Substitutions in a nanobody designed against a MoaD/ThiS family protein

The target is a MoaD/ThiS family protein from Myxococcia.

Target sequence: MKIKVRLFGAFRNYGNGSLLEVELDPGATVAALREALRVHVKEPRLLSDSAFADETAVLIDAQVLRDGTTVAVLPPVCGG

Starting nanobody, numbered sequentially along the chain: EVQLVESGGGLVQAGGSLRLSCVASGITVSESELAWYRQPPGNERDWVATIVFALIRYADSVKGRFTVSRDNAKNTLYLQMNSLEPEDTATYYCWDDEYDIWGQGTLVTVSS

The predicted pose of the binder on its target:
Amino acid sequence: MKIKVRLFGAFRNYGNGSLLEVELDPGATVAALREALRVHVKEPRLLSDSAFADETAVLIDAQVLRDGTTVAVLPPVCGG
Amino acid sequence: EVQLVESGGGLVQAGGSLRLSCVASGITVSESELAWYRQPPGNERDWVATIVFALIRYADSVKGRFTVSRDNAKNTLYLQMNSLEPEDTATYYCWDDEYDIWGQGTLVTVSS
Repeated sequence: MKIKVRLFGAFRNYGNGSLLEVELDPGATVAALREALRVHVKEPRLLSDSAFADETAVLIDAQVLRDGTTVAVLPPVCGG
Repeated sequence: EVQLVESGGGLVQAGGSLRLSCVASGITVSESELAWYRQPPGNERDWVATIVFALIRYADSVKGRFTVSRDNAKNTLYLQMNSLEPEDTATYYCWDDEYDIWGQGTLVTVSS
């Protein structure tokens, strides 16, 4: 399944126009997405502390992702 | 071209409420990192709040009194300010992170 990731703050330059598409196994969680992003984001401490959200909620690592979901990733330092 | 236009500022008595608007063009507010800042007279611009998707953060000084929201149909960001104090007197700006664009500001004056 594919997850669209919008990159904000310090993460902005790791994507193509602040956007990444990440392939995950079906039933993968936010934790799996955070781990997969390590290939693209060369700031592991920043990534481990980052916030994940969709249009409706702030996401926790245990939440299961759905195919085609867009997820915002925000570093912990700038306002959130 | 990206543009942000603030409005809704004015004179209000302490304890009162005011809602500021920031109308955006050239960006989609539902998909953008947007923030409110304020500049008190003779002071530096201070961060107030940030919104990106469902994630909202507030400065400690305004937490519990100010609320950020969006109207996606109007492409507009709001700042609801309650329990206003004279220390909230400032020019309020909205800001877009991606393009580093500021609005012109809207002045809020809180009198005792």

All structures and changes in binding described here come from prediction, and none has been measured.

Changing arginine 57 to threonine in the nanobody's CDR2 is computed to be unfavorable relative to the starting design. Arg57 only grazes the target's Ala51, yet the mutant cannot be placed on the target with confidence, a result that so light a contact does not explain. The starting design remains the template, the best design so far and the one on which the next mutant is built.

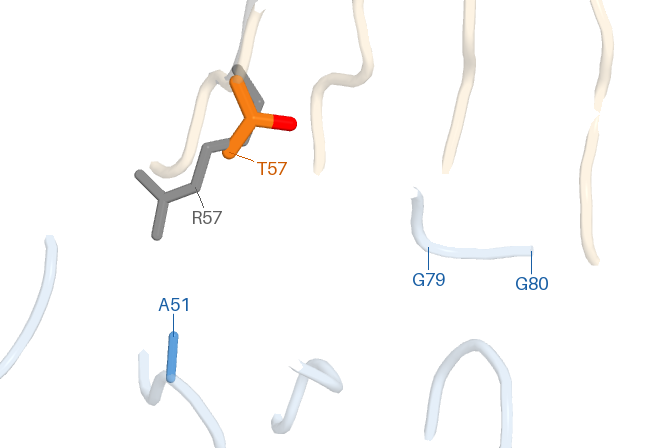
Arginine 57 to threonine near target Ala51, Gly79 and Gly80, with the old side chain in gray, the new one in orange and target residues in blue. In every panel, a dashed line is a polar contact in that particular model; the discussion ignores those that don't recur across predictions.

The paired substitutions glutamate 33 to tyrosine in CDR1 and valine 52 to isoleucine in CDR2 are expected to reduce affinity. In the template both residues rest against the target's Phe8, and Val52 also touches its Leu74. The mutant has no reliable bound model. Two larger side chains may crowd Phe8, but their effects cannot be separated, and neither is kept.

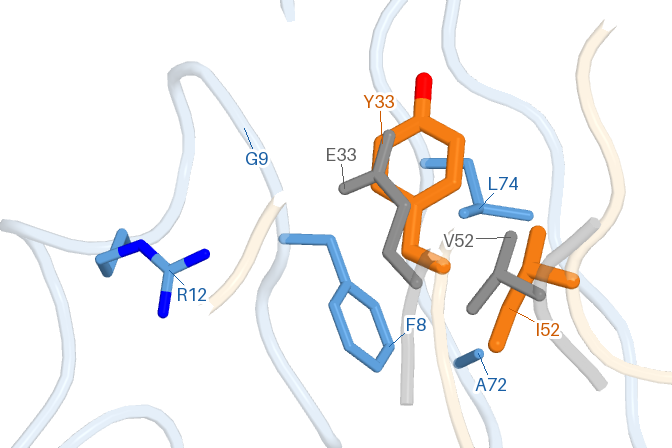
Glutamate 33 to tyrosine and valine 52 to isoleucine, with target Phe8, Gly9, Arg12, Ala72 and Leu74.

Phenylalanine 53 to serine, in CDR2, is computed to be unfavorable. The phenylalanine covers a broad patch of the target, formed by Arg6, Ala53, Asp54, Glu55, Thr70 and Ala72. Serine is probably too small and polar to replace this packing, and no convincing complex is obtained. Phe53 stays.

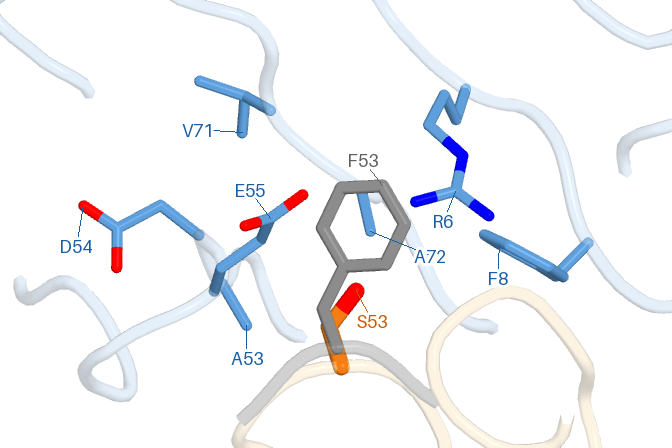
Phenylalanine 53 to serine, with target Arg6, Phe8, Ala53, Asp54, Glu55 and Ala72.

Replacing glutamate 33 with leucine is expected to enhance affinity. Leucine keeps the contact with the target's Phe8 and reaches its Leu74, which the nanobody's Val52 no longer touches. The likely benefit is that a nonpolar group replaces a carboxylate, which is costly to strip of water beside hydrophobic residues. Elsewhere, the nanobody's Trp47 meets target Cys78, and its Asp97 gains hydrogen bonds to the target's Gly9 backbone and, through its own backbone, to Arg12. This mutant becomes the template.

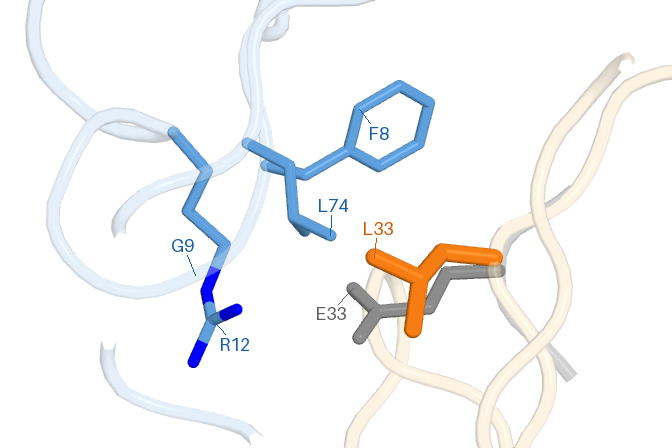
Glutamate 33 to leucine, with target Phe8, Gly9, Arg12 and Leu74.

In CDR1, serine 30 to arginine is computed to be favorable. The serine makes no lasting contact, whereas the long, positively charged arginine lies against the target's Glu55 and forms a salt bridge with it. This new charge pair plausibly accounts for the gain, and Arg30 joins Leu33 in the template.

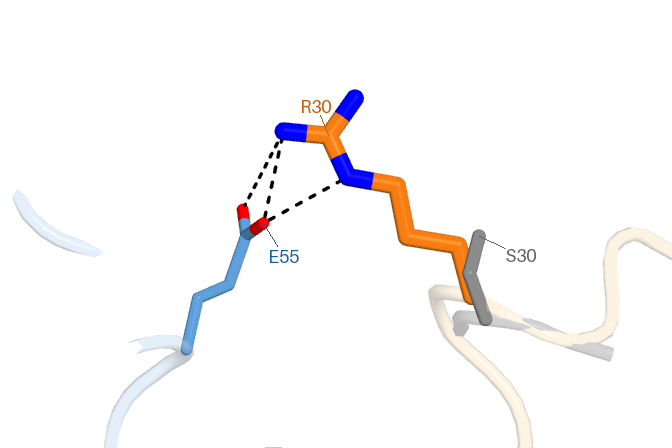
Serine 30 to arginine, with target Glu55.

A large reduction in affinity is expected when leucine 33 is changed to glutamine. Glutamine still touches the target's Phe8 but loses Leu74. The nanobody's Arg57, which in this template packs against Leu74 and hydrogen-bonds to the backbone of target Pro75, gives up both interactions and meets Val77 instead. Since neutral glutamine and charged glutamate both fall short of leucine, the site appears to prefer a hydrophobic side chain. Leu33 is retained.

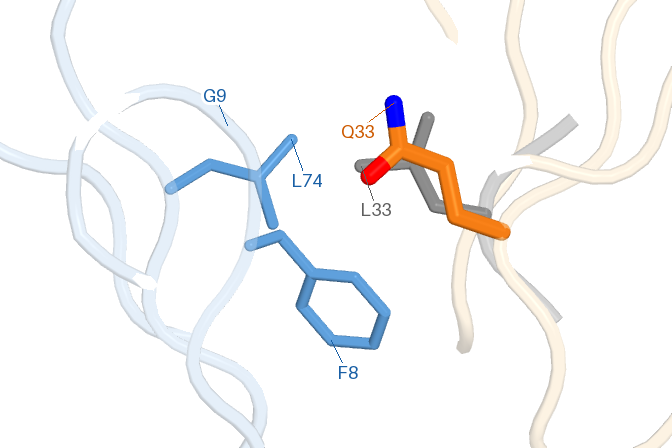
Leucine 33 to glutamine, with target Phe8, Gly9 and Leu74.

The substitution of phenylalanine 53 to tyrosine is computed to be unfavorable. The added hydroxyl allows a hydrogen bond to the target's Arg6, and the ring still meets Asp54, Glu55 and Ala72, but no longer Thr70. The nanobody's Glu31 gains a salt bridge to Arg6, while its Glu98 loses one, along with a backbone hydrogen bond to target Arg12. The new polar contacts apparently do not repay this rearrangement, and the template is unchanged.

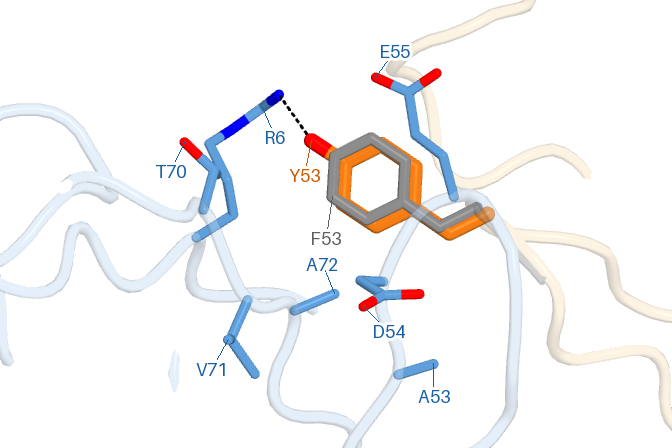
Phenylalanine 53 to tyrosine, with target Arg6, Asp54, Glu55, Thr70 and Ala72.

Changing leucine 55 to tyrosine in CDR2 is expected to reduce affinity. Both side chains contact the target's nonpolar Ala51, Val58 and Leu74, so the difference shows among their neighbors. The nanobody's Leu33 and Arg57 lose Leu74, although Val52 regains it, and Arg57 loses its hydrogen bond to target Pro75. The bulkier ring may prevent these residues from settling together. The template keeps Leu55.

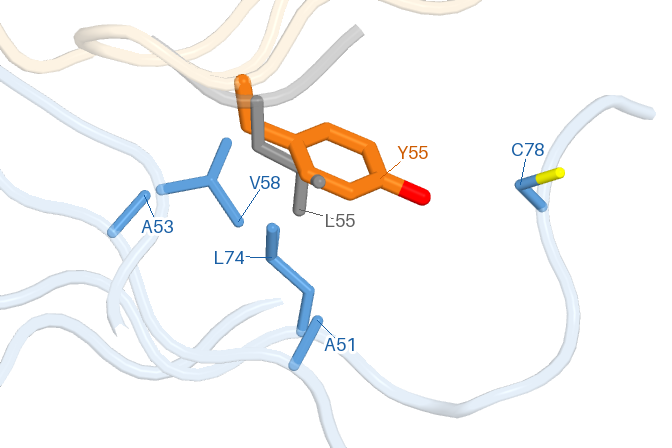
Leucine 55 to tyrosine, with target Ala51, Ala53, Val58, Leu74 and Cys78.

Together, glutamate 31 to glutamine in CDR1 and aspartate 97 to glutamine in CDR3 are computed to be favorable. Position 31 trades a backbone hydrogen bond to the target's Arg6 for a hydrogen bond to its Glu55. Position 97 keeps its bond to the target's Gly9 backbone but gives up the Phe8 contact and a salt bridge to Arg12, which the nanobody's Glu98 takes over while leaving Arg6. The nanobody's Phe53 now reaches target Phe8 and its Leu55 reaches target Ala53, though Leu33 loses Leu74. Removing negative charge near Glu55 may help, but neither substitution is tested alone, so the credit belongs to the pair. Both enter the template.

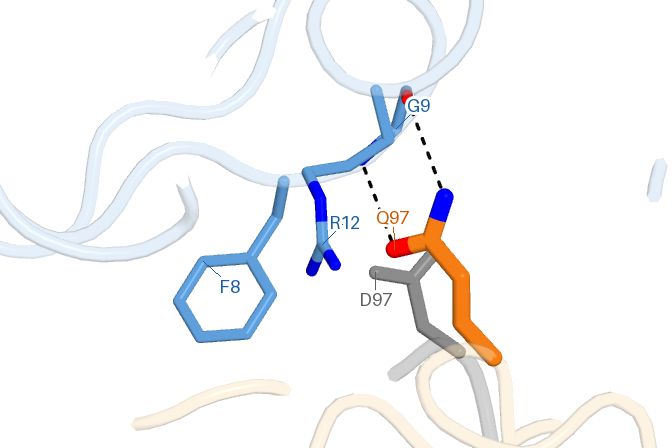
Aspartate 97 to glutamine, with target Phe8, Gly9 and Arg12.

Glutamine 31 to tryptophan is computed to be strongly unfavorable. The indole lies against the target's Arg6, Glu55 and Thr70, and a backbone hydrogen bond to Arg6 replaces the bond to Glu55. The nanobody's Phe53 exchanges Phe8 for Arg6 and nearby residues, while its Trp47 and Arg57 lose target Gly79 and Pro76, respectively. The large ring seems to shift the wider interface, so added local contact brings no benefit. Gln31 remains.

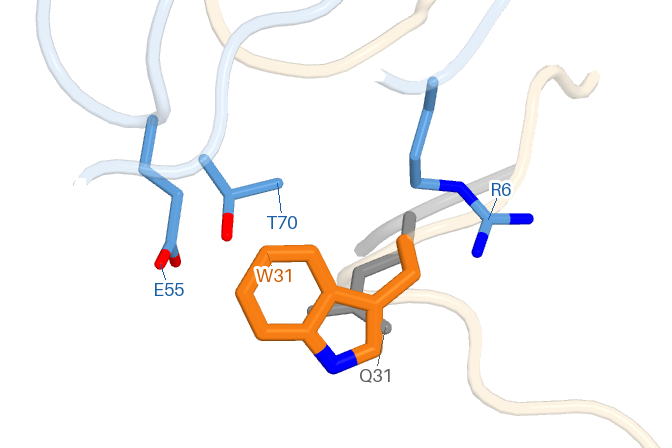
Glutamine 31 to tryptophan, with target Arg6, Glu55 and Thr70.

Combining arginine 30 to glutamate with phenylalanine 53 to histidine is expected to reduce affinity greatly. No dependable binding arrangement emerges. The first substitution would put a negative charge where Arg30 pairs with the target's Glu55, and the second a smaller, more polar ring against its Phe8, Thr70 and Ala72. Either could be responsible, and both are discarded.

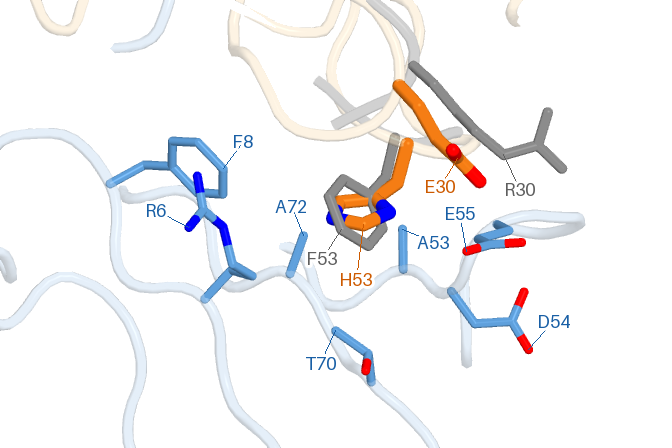
Arginine 30 to glutamate and phenylalanine 53 to histidine, with target Arg6, Phe8, Glu55, Thr70 and Ala72.

For valine 52 to alanine, the computed effect is highly unfavorable. Alanine still touches the target's Phe8, and the nanobody's Gln97 gains contacts with Phe8 and Arg12, but its Glu98 loses the salt bridge to Arg12. The contacts explain the size of the effect only in part. Removing two methyl groups may loosen the packing around Phe8 or the support for CDR2. Val52 is kept.

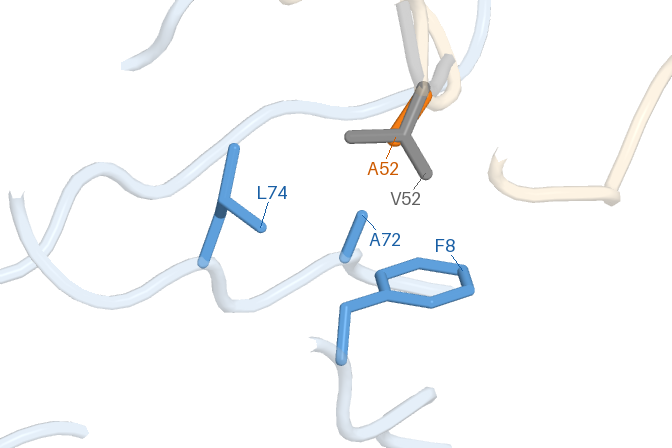
Valine 52 to alanine, with target Phe8, Ala72 and Leu74.

Shortening arginine 57 to serine is expected to cause a large loss of affinity. In the template the arginine runs along the target's Leu74, Pro76 and Val77 and hydrogen-bonds to the Pro75 backbone. The mutant yields no trustworthy complex. Serine, like threonine earlier, probably lacks the reach to engage this tail of the target, and Arg57 stays.

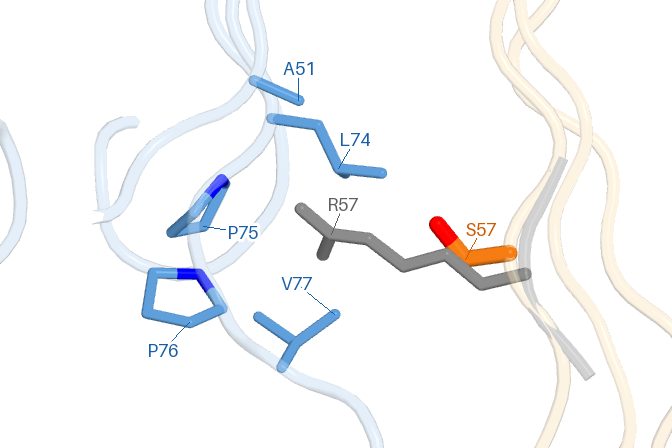
Arginine 57 to serine, with target Ala51, Leu74, Pro75, Pro76 and Val77.

Leucine 55 to phenylalanine is computed to be very unfavorable. The ring keeps the target's Ala51 and Leu74 but loses its Ala53 and Val58, and the nanobody's Arg57 is parted from target Leu74, Pro75 and Pro76. Tyrosine disturbs Arg57 in much the same way, which suggests that the difficulty is the shape of an aromatic ring, with or without a hydroxyl. The template is unchanged.

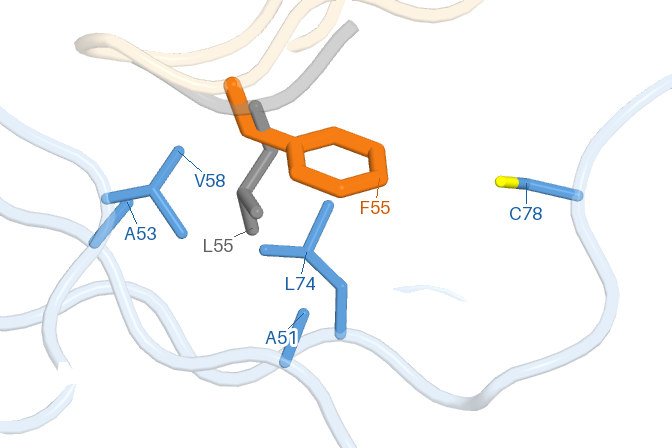
Leucine 55 to phenylalanine, with target Ala51, Ala53, Val58, Leu74 and Cys78.

Affinity is expected to fall sharply with leucine 33 to valine and phenylalanine 53 to tyrosine together. Both template residues touch the target's Phe8, and the mutant's position on the target is uncertain. Tyr53 is unfavorable by itself on an earlier template, and the shorter valine may reach Phe8 less well, but its share is unknown. Neither is carried forward.

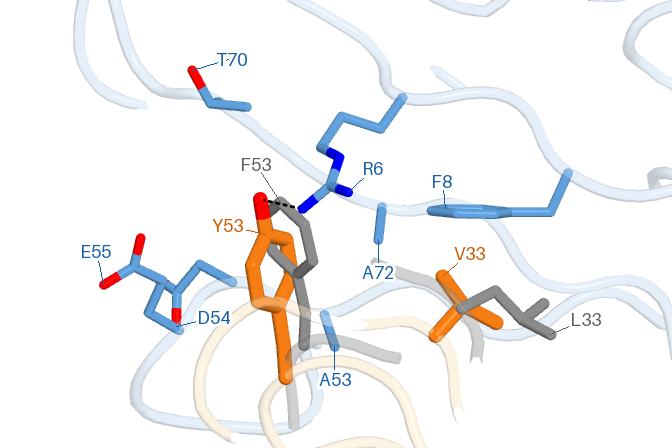
Leucine 33 to valine and phenylalanine 53 to tyrosine, with target Arg6, Phe8, Glu55, Thr70 and Ala72.

The mutant carrying phenylalanine 53 to histidine and arginine 57 to tryptophan is computed to be strongly unfavorable. It gives no credible model of the complex. Histidine may weaken the packing on the target's Phe8 and Ala72, while rigid tryptophan may be unable to follow Leu74 through Val77 as arginine does. Neither substitution is isolated, and the template stands.

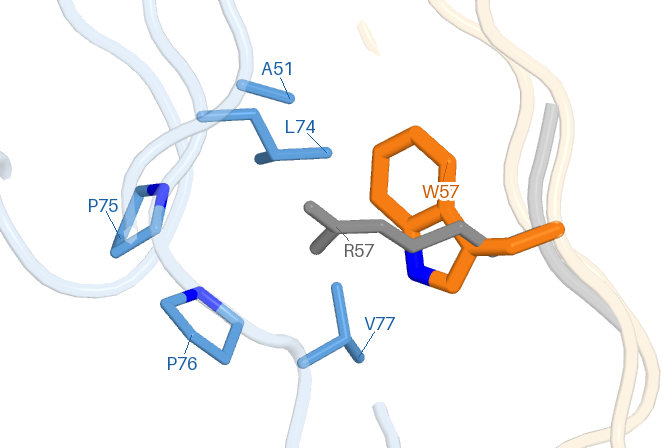
Arginine 57 to tryptophan, superimposed on the template's pose, with target Ala51, Leu74, Pro75, Pro76 and Val77.

The best design therefore carries Arg30, Gln31, Leu33 and Gln97. It is expected to have much greater affinity than the starting nanobody, although the modelled interface is only moderately certain.

Final sequence: EVQLVESGGGLVQAGGSLRLSCVASGITVRQSLLAWYRQPPGNERDWVATIVFALIRYADSVKGRFTVSRDNAKNTLYLQMNSLEPEDTATYYCWDQEYDIWGQGTLVTVSS

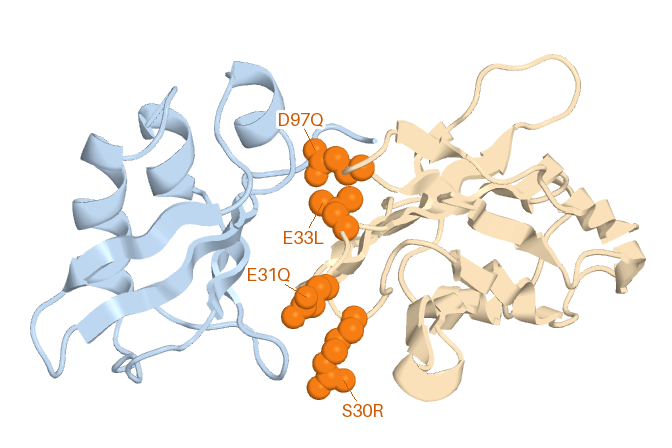
The final complex, with the target in pale blue, the nanobody in pale orange and the side chains that differ from the start as orange spheres.

Against this target, the predictions favor closely fitted hydrophobic side chains flanked by polar partners. The nanobody's Leu33, Val52 and Phe53 gather around target Phe8, with Phe53 extending to Thr70 and Ala72, while its Leu55 fits among target Ala51, Ala53, Val58 and Leu74. The target's Glu55 is suited by a positive charge at nanobody position 30, and its Pro75 to Val77 segment by a long, flexible hydrogen-bond donor, arginine, at 57. Glutamines at 31 and 97 are favored as a pair, bonding to target Glu55 and the Gly9 backbone, with the nanobody's Glu98 opposite Arg12. The model also includes a backbone hydrogen bond from nanobody Ala54 to target Asp54, and framework Tyr37 and Trp47 against the target's terminal glycines, though these positions are untested.

The predictions disfavor polar side chains at nanobody position 33, alanine at 52, serine or tyrosine at 53, aromatic rings at 55, short side chains at 57 and tryptophan at 31. An added contact is not favored in itself when it comes at the expense of neighboring interactions.